What a nanobody needs against a plasmid stabilization protein

How can a few loops grip a surface where oily side chains and charges lie side by side? That is the problem posed by this site on a plasmid stabilization protein from Verrucomicrobiaceae. The target's helices offer hydrophobic I11, L14, V18 and V19 among polar E15, Q33, E37 and R41, and a strand adds A4, V5 and F6. Every structure and binding effect here is computed, not measured.

The target: MLPAVFHQEAIQELEEAVVWYAERSPRVAARFQEAIEAGVRSAQEHPERHAFLRQTGKRAVRLDRYPYLIVYEQHPGHIWINAIAHEKRHPDYWLGREL

The starting nanobody: QVQLQESGGGLVAAGGSLRLSCAASGNVFLVKGYGWYRQAPGKERELVASIRKDGVTYYADSVKGRFTISRDNAKNTVYLAMASLKPEDTAVYYCAASPIFNLALGELPENVAAYWGQGTQVTVSS

Backbone model:
């Protein structure tokens, strides 16, 4: 299972999303965080199983019950988490993110 | 935003004990796990111990059986109880926290720690 490395802005996006859900329901926010952790684990265990996103060269894990994507790249020895992105946002804003 | 404040560092004789504290404030509901890291002069920062919100703990081999990490949820405070201290334990100790905990490793890797304290010096004299 590969280690996951997060872009700083992906962590900030996770924080922003969790805060947004928590203002509405702390319980939903907790479930959202758990869904993100499960999605990251899925990418770590099976990095090649998730589809490429729009010819970006990056893959995404879609959350089943939340409108968010975990955008990542597979590298030798680890995965890079580029974004925790709302699925309706255009991908241009995170395409240039690098570690 | 989550702020972390360490306390409890200082000078202690070899074989002695010390307890570090880390008080969390701000949006603490975001935090899925806490860790204690240390950095000795000229060395890379290393994970010493971590604790998940659900109580699962991890310890580096160098401190197993001597150090204990714990939480007080009512006070939003994490502790590192250090016993049988050795000169090799001399370092700046940092509290860290993350909105995500990498369950696959049972650890809190440095690159997922989003929030850091200022550090507290621990010096173990012979």
């Amino acid at each position: 299972m590969l280690p996951a490395v997060f872009h700083q802005e992906a962590i900030q996006e996770l924080e922003e999303a969790v805060v947004w859900y928590a203002e509405r329901s702390p319980r939903v926010a907790a479930r959202f965080q758990e869904a993100i952790e499960a999605g990251v684990r899925s990418a770590q265990e099976h990095p090649e199983r998730h589809a490429f996103l729009r010819q970006t060269g990056k893959r995404a894990v879609r959350l089943d019950r939340y409108p968010y994507l975990i955008v990542y790249e597979q590298h030798p020895g680890h995965i890079w988490i580029n974004a925790i992105a709302h699925e309706k946002r255009h991908p241009d804003y995170w395409l240039g993110r690098e570690l | 935003q989550v702020q972390l404040q360490e306390s409890g560092g200082g000078l202690v004789a070899a074989g002695g004990s010390l307890r570090l504290s880390c008080a969390a404030s701000g949006n603490v509901f975001l935090v899925k796990g806490y860790g204690w890291y240390r950095q000795a002069p000229g060395k890379e920062r290393e994970l010493v111990a971590s604790i998940r919100k659900d109580g699962v703990t991890y310890y580096a081999d160098s401190v197993k059986g001597r150090f204990t990490i714990s939480r007080d949820n009512a006070k939003n405070t994490v502790y590192l109880a250090m016993a049988s201290l050795k000169p090799e334990d001399t370092a700046v100790y940092y509290c860290a926290a993350s909105p995500i905990f990498n369950l696959a490793l049972g650890e809190l890797p440095e690159n997922v720690a989003a929030y850091w304290g200022q550090g507290t010096q621990v010096t173990v004299s012979s």

Numbering runs sequentially along each chain, without an antibody scheme. Swaps are always in the binder, and each trial is compared with the reference, the best design so far.

The starting design rests I100 of its CDR3 loop on the target's F6 and E37, while its L103 only grazes the target's R41. Is I100L+L103Y a better binder? No, it is predicted to bind worse. L100 adds the target's L14 and I36, but Y103 finds no steady partner, and the binder's K32 loses its salt bridge to the target's E37. Losses elsewhere may outweigh the local gain.

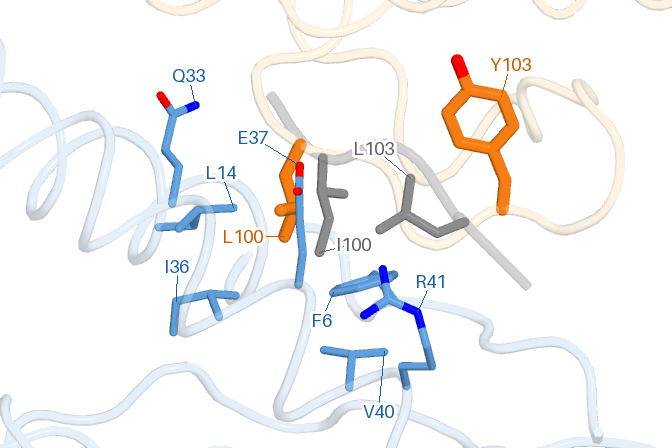
I100L+L103Y near target F6, L14, I36 and E37, with old side chains gray, new ones orange and target residues blue. The close-ups each come from a single predicted structure, whose polar contacts are dashed; the description keeps to bonds found in a majority of the models.

In CDR1, the binder's F29 lies against the target's V18, V19 and A22. Could F29L weaken the interaction? Yes, the prediction is weaker, with no reliable placement of the binder. Leucine is still hydrophobic, but may cover this patch less fully than a ring does.

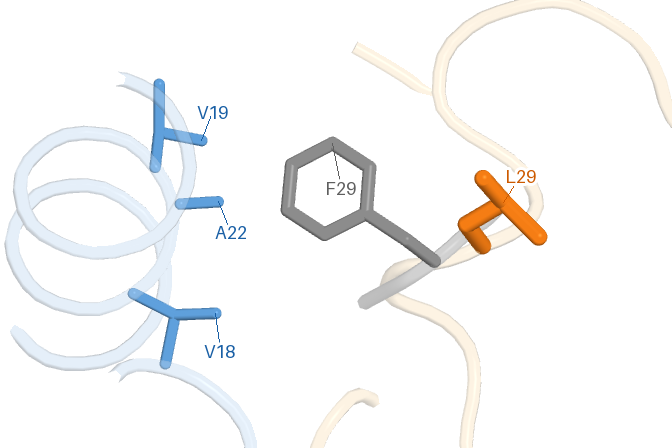
F29L beside target V18, V19 and A22.

Next door, the binder's L30 touches the target's E15, V18 and V19, and its backbone hydrogen-bonds to the target's Q33. Should L30N be avoided? Yes, predicted binding drops sharply, and no convincing complex forms. Asparagine is similar in size, so the likely trouble is a polar amide facing valines.

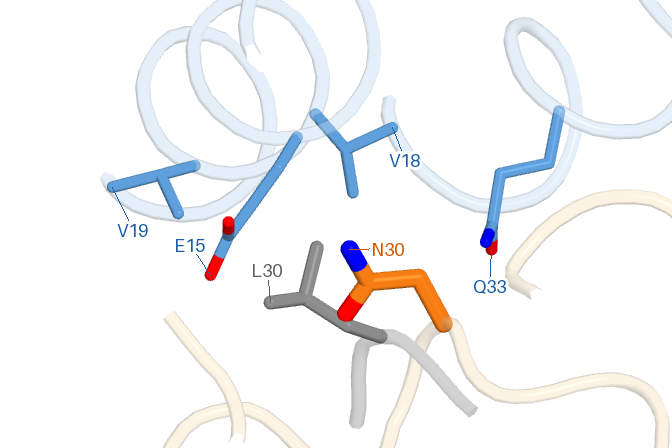
L30N beside target E15, V18, V19 and Q33.

In CDR3, P99 contacts the target's I11 and L14 and bonds through its backbone to the target's Q33, while the binder's Y115 hydrogen-bonds to the target's E15. Does changing both along with L30, as L30I+P99T+Y115V, make a better binder? No, it is expected to bind worse, and its position is uncertain. Valine cannot make tyrosine's hydrogen bond, but any of the three swaps could be responsible.

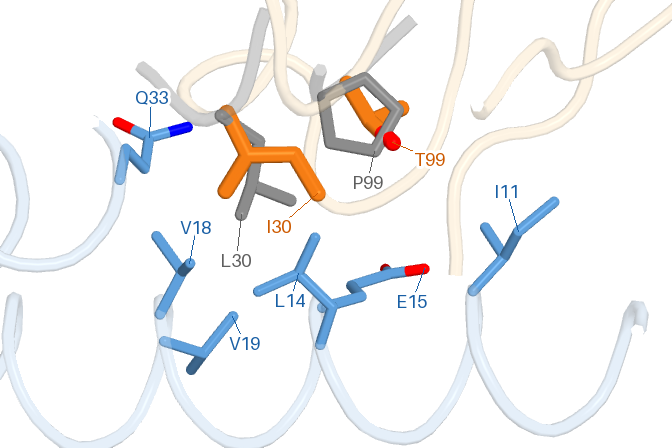
L30I+P99T near target I11, L14, V18 and Q33.

Could I100R+L103Y+A104D weaken the interaction? It alters the CDR3 residues that meet the target's F6 and E37, brush its R41 and touch its M1, respectively. Yes, it likely weakens it greatly, leaving no trustworthy binding geometry. Two new charges replace nonpolar contacts, and shedding their water may cost too much.

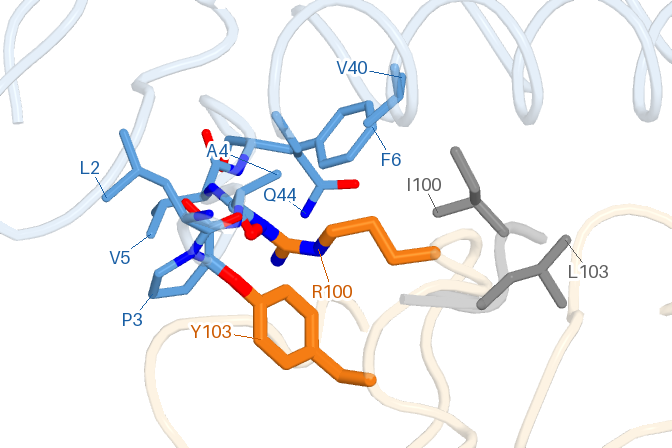
I100R+L103Y near target A4, F6, V40 and Q44.

The binder's L30 and Y115 both touch the target's E15. Should L30R+Y115E be avoided? Yes, modelled binding falls steeply and the binder has no settled position. Arginine might pair with that glutamate, but would also face the target's valines, while E115 would bring like charges together.

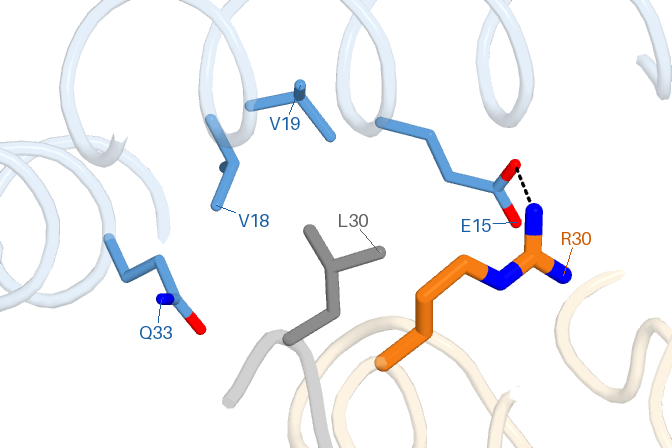
L30R beside target E15, V18, V19 and Q33.

Is P99N, which replaces only the proline lying on the target's I11 and L14, an improvement? No, it is predicted to bind far worse, without a dependable pose. A polar amide probably suits these hydrophobic neighbors poorly.

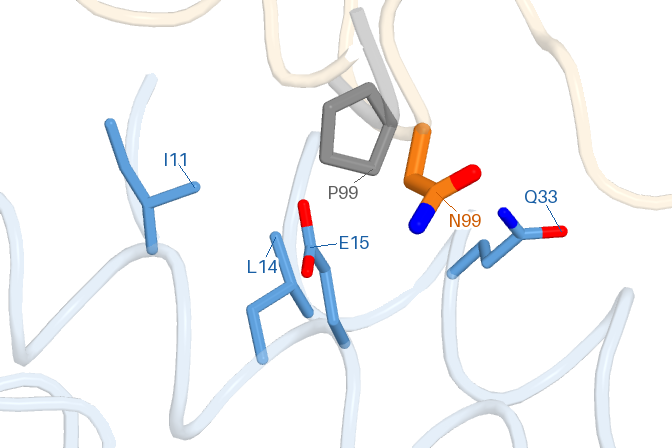
P99N beside target I11, L14, E15 and Q33.

Could P99N+A104N+N111Y weaken the interaction? Besides that proline, it replaces A104, on the target's M1, and N111, which touches the target's V5 and hydrogen-bonds to its A4 backbone. Yes, it likely weakens it greatly, and the placement is again unclear. P99N alone does similar harm, so this says little about its companions.

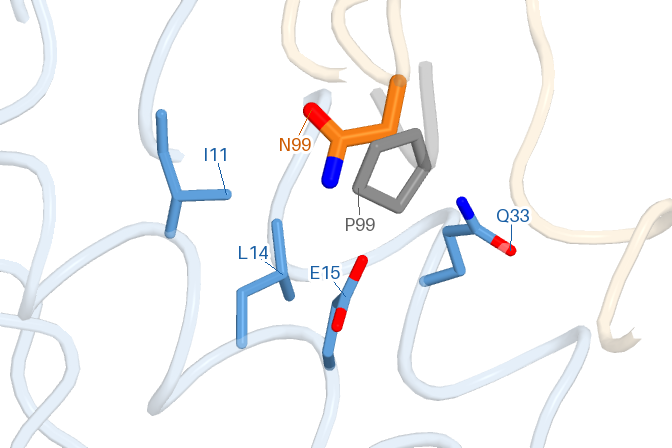
P99N, one of three swaps, near target I11, L14 and Q33.

T57 in CDR2 has no steady contact, N102 in CDR3 hydrogen-bonds to the target's Q44, and N111 holds the target's strand. Should T57A+N102S+N111G be avoided? Not necessarily; it is predicted to be neutral, and the reference stays. A57 remains out of contact, S102 skims the target's E37, and G111 skims its V5 and F6. The two lost hydrogen bonds appear dispensable here.

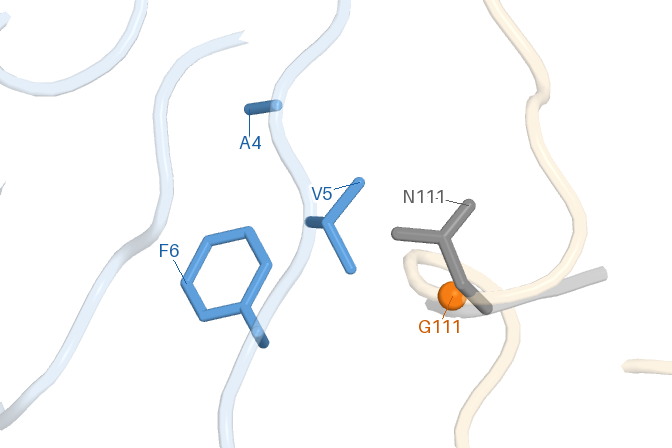
N111G beside target A4, V5 and F6.

The binder's V112, in CDR3, sits on the target's F6. Is V112Y a better binder? No, it is computed to be about equal and is not kept. Tyrosine retains that contact and hydrogen-bonds to the target's A4 backbone, but the binder's F29 leaves the target's V18, perhaps cancelling the gain.

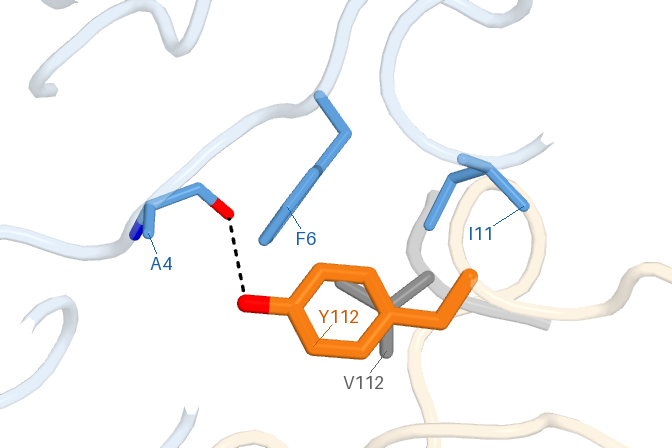
V112Y beside target A4, F6 and I11.

Could P99L, another replacement for the proline on the target's I11 and L14, weaken the interaction? Unlikely; it should strengthen it greatly, and it becomes the reference. L99 meets the target's E15 and V18 and keeps the backbone bond to its Q33. The binder's F29 and L30 move off the target's V19, reaching its P26 and A22 respectively. A longer nonpolar side chain seems to seat both loops better.

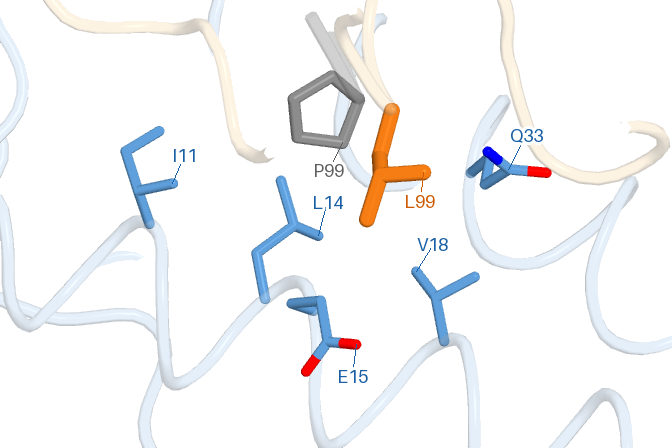
P99L among target I11, L14, E15, V18 and Q33.

Now the binder's L30 touches the target's V18 and A22, while its N111 hardly reaches the target's V5, F6 and I11. Should L30I+N111S be avoided? No, it boosts predicted binding, and both swaps carry forward. I30 keeps the target's V18 and Q33, and S111 nestles against the target's F6, hydrogen-bonding to its backbone. Small serine may approach the strand more easily, though neither swap is tested alone.

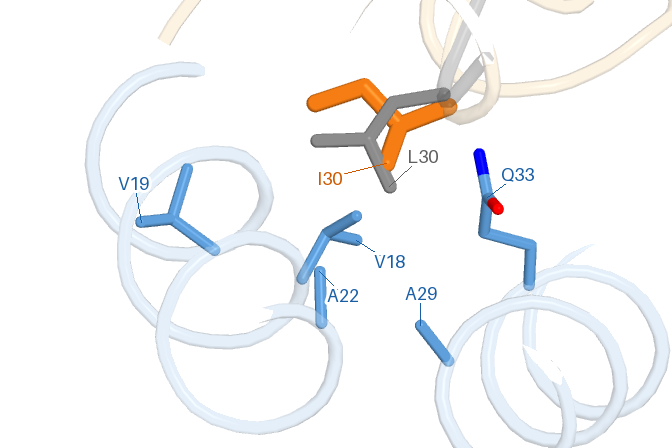
L30I beside target V18, A22 and Q33.

The binder's F29 covers the target's A22 and P26, its F101 bonds through the backbone to the target's E37, and its V112 touches the target's F6. Is F29P+F101W+V112Q a better binder? No, the prediction is about equal, so the reference stands. W101 and Q112 preserve their contacts, while P29 has no lasting one. The ring at 29 may matter less now, or the other swaps may compensate.

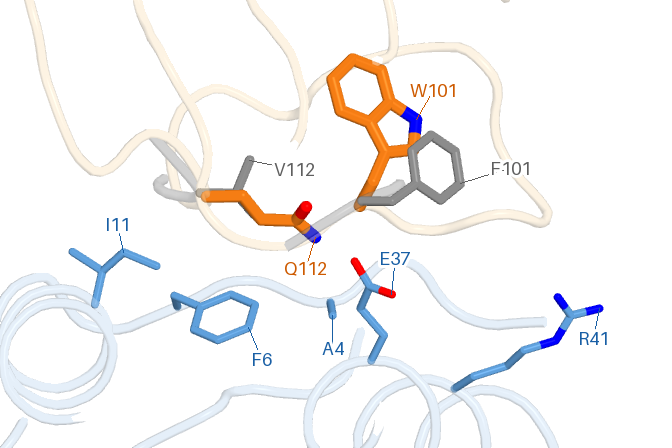
V112Q+F101W near target A4, F6, E37 and R41.

Could I30E+A113G weaken the interaction, given that I30 rests on the target's V18 and A113, in CDR3, just brushes the target's I11? Yes, it likely weakens it severely, and no credible pose emerges. Glycine may loosen the loop, but a charge against valine is the stronger suspect, echoing the asparagine and arginine variants at 30.

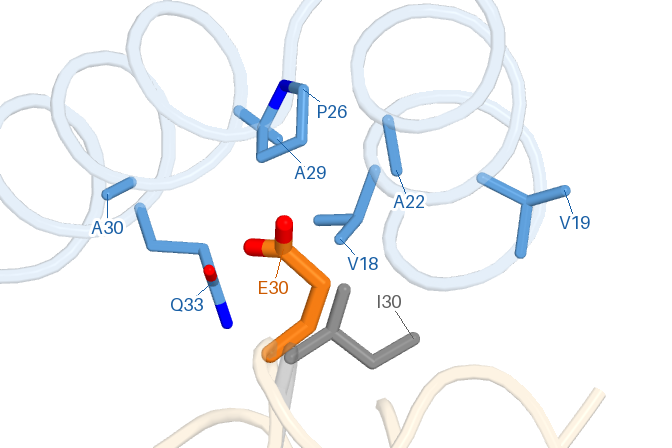
I30E, laid onto the reference pose, near target V18, A22 and Q33.

The binder's L99 lies on the target's E15 and V18, while L108, also in CDR3, has no steady contact. Should L99F+L108V be avoided? Yes, predicted binding drops sharply. F99 touches the target's I11, L14 and E15 but not its V18, V108 stays clear, and the binder's S111 loses the target's F6. The ring may be too bulky, although V108 could also reshape the loop.

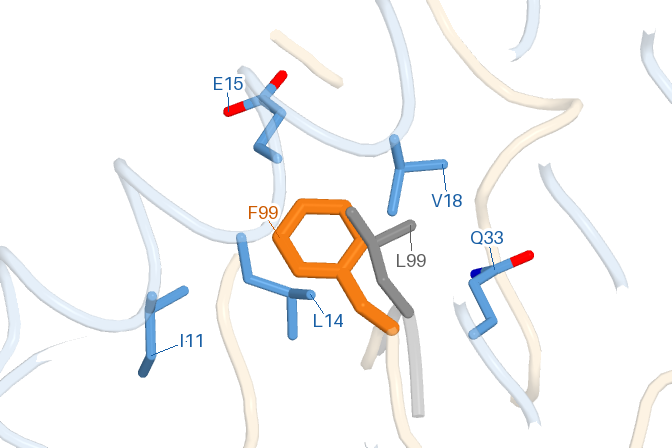
L99F among target I11, L14, E15 and V18.

In this reference, the binder's N102 has no lasting target contact. Does N102D make a better binder? No, it is predicted to bind far worse. D102 has no partner either, yet the binder shifts: its Q1, N27 and I30 gain the target's E15, while its L99 loses the target's V18 and its S111 loses the bond to the strand. Repulsion from the target's glutamates is conceivable, but no direct contact explains the shift.

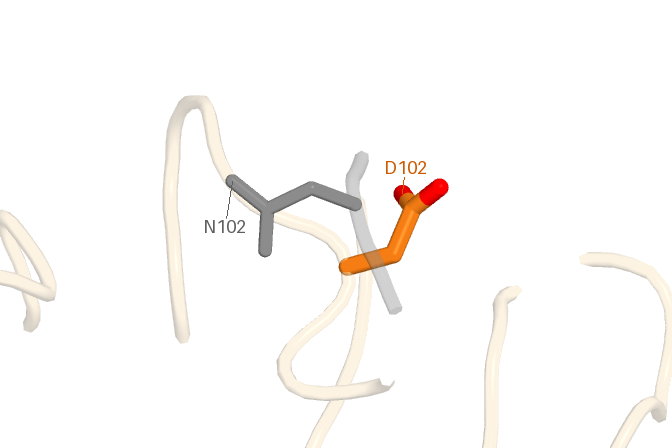
N102D, with the old binder laid onto the new pose and no target residue close enough to draw.

Could F101W+V112R, at the positions meeting the target's E37 and F6, weaken the interaction? Yes, it likely weakens it greatly. W101 keeps its backbone bond, but R112 scarcely touches the target's F6, and the binder's S111 lets go of it. Since W101 also appears in a neutral trial, the long, charged arginine is the likelier cause.

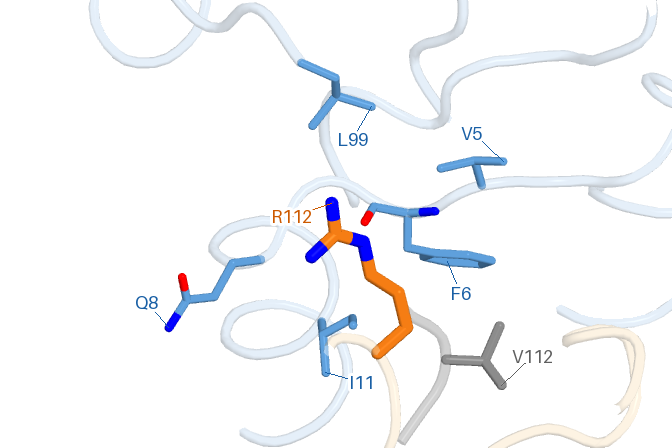
V112R near target V5, F6, Q8 and I11.

In CDR1, K32 touches the target's Q33 and forms a salt bridge with its E37. Should K32N+F101W+V112F, which also revisits those two CDR3 positions, be avoided? No, it boosts predicted binding and becomes the reference. N32 hydrogen-bonds to the target's E37, W101 keeps its bond, and F112 covers the target's A4 and F6. The binder's A104 gains the target's R41 and Q44, and its L105 gains the target's M1. Broader packing may explain the result, but the swaps share the credit.

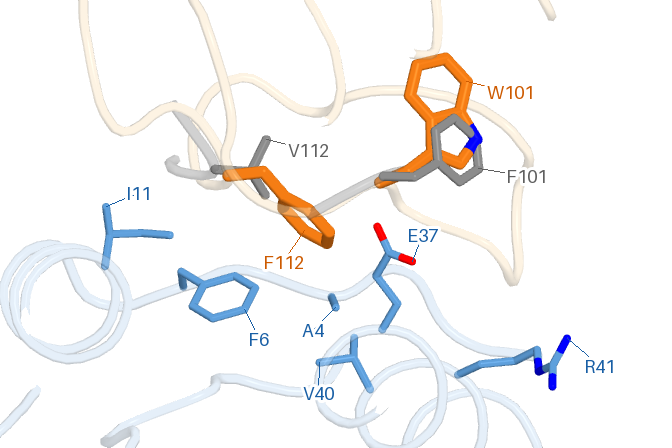
V112F+F101W near target A4, F6, E37 and R41.

The binder's I30 and L99 both touch the target's V18. Is I30L+L99P, which restores their starting residues, a better binder? No, it is predicted to bind far worse and is not kept. L30 contacts the target's V18 and V19, P99 retreats to its L14, and the binder's F29 loses the target's P26. A new salt bridge from the binder's R52 to the target's E37 evidently cannot compensate. This fits the earlier gain from P99L alone.

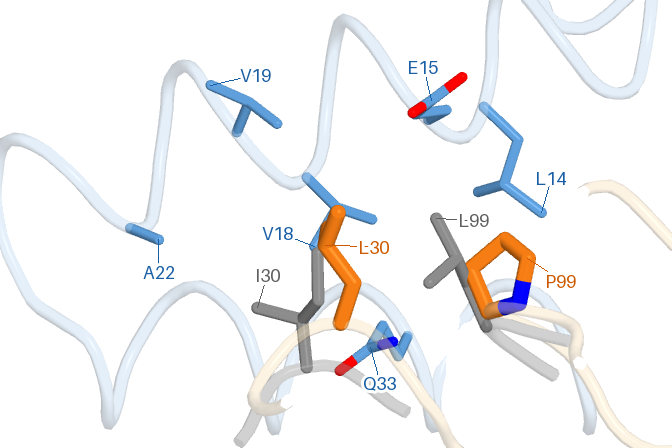
I30L+L99P near target L14, V18, V19 and Q33.

The best design carries L30I+K32N+P99L+F101W+N111S+V112F. It is predicted to bind far better than the start, with a confidently modelled interface.

Its sequence: QVQLQESGGGLVAAGGSLRLSCAASGNVFIVNGYGWYRQAPGKERELVASIRKDGVTYYADSVKGRFTISRDNAKNTVYLAMASLKPEDTAVYYCAASLIWNLALGELPESFAAYWGQGTQVTVSS

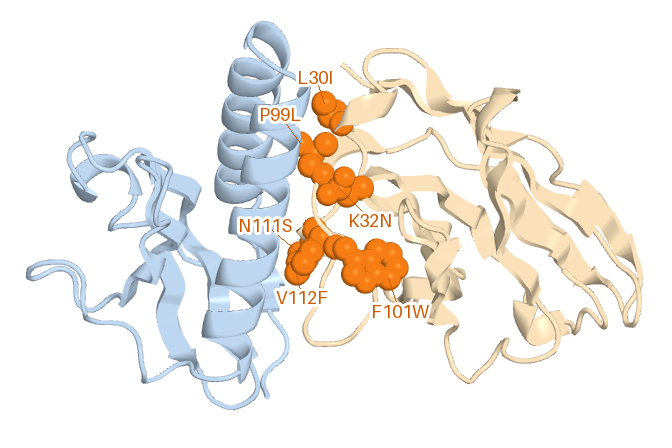
The final complex, target pale blue and binder pale orange, with side chains that differ from the start as orange spheres.

So what does this target want? The predictions favor medium aliphatic side chains at binder positions 30 and 99, covering the target's V18 while their backbones bond to its Q33. Leucine at 99 has the clearest support, with isoleucine at 30 beside it. The best design also keeps F29 on the target's A22 and P26, and I100 among its F6, L14, I36 and E37.

Along the target's strand, the predictions favor a small hydrogen-bonding serine at binder position 111 and an uncharged residue such as phenylalanine at 112, though both gains come in combinations. The target's glutamates are met by neutral partners, the binder's N32 and W101 backbone at E37 and its Y115 at E15, so a salt bridge appears optional.

The predictions disfavor polar or charged side chains at binder position 30, asparagine or proline at 99 and probably phenylalanine there too, aspartate at 102, and probably arginine at 100 or 112. They reward covering the helices and the strand together, and a new contact in one place can come at the cost of another.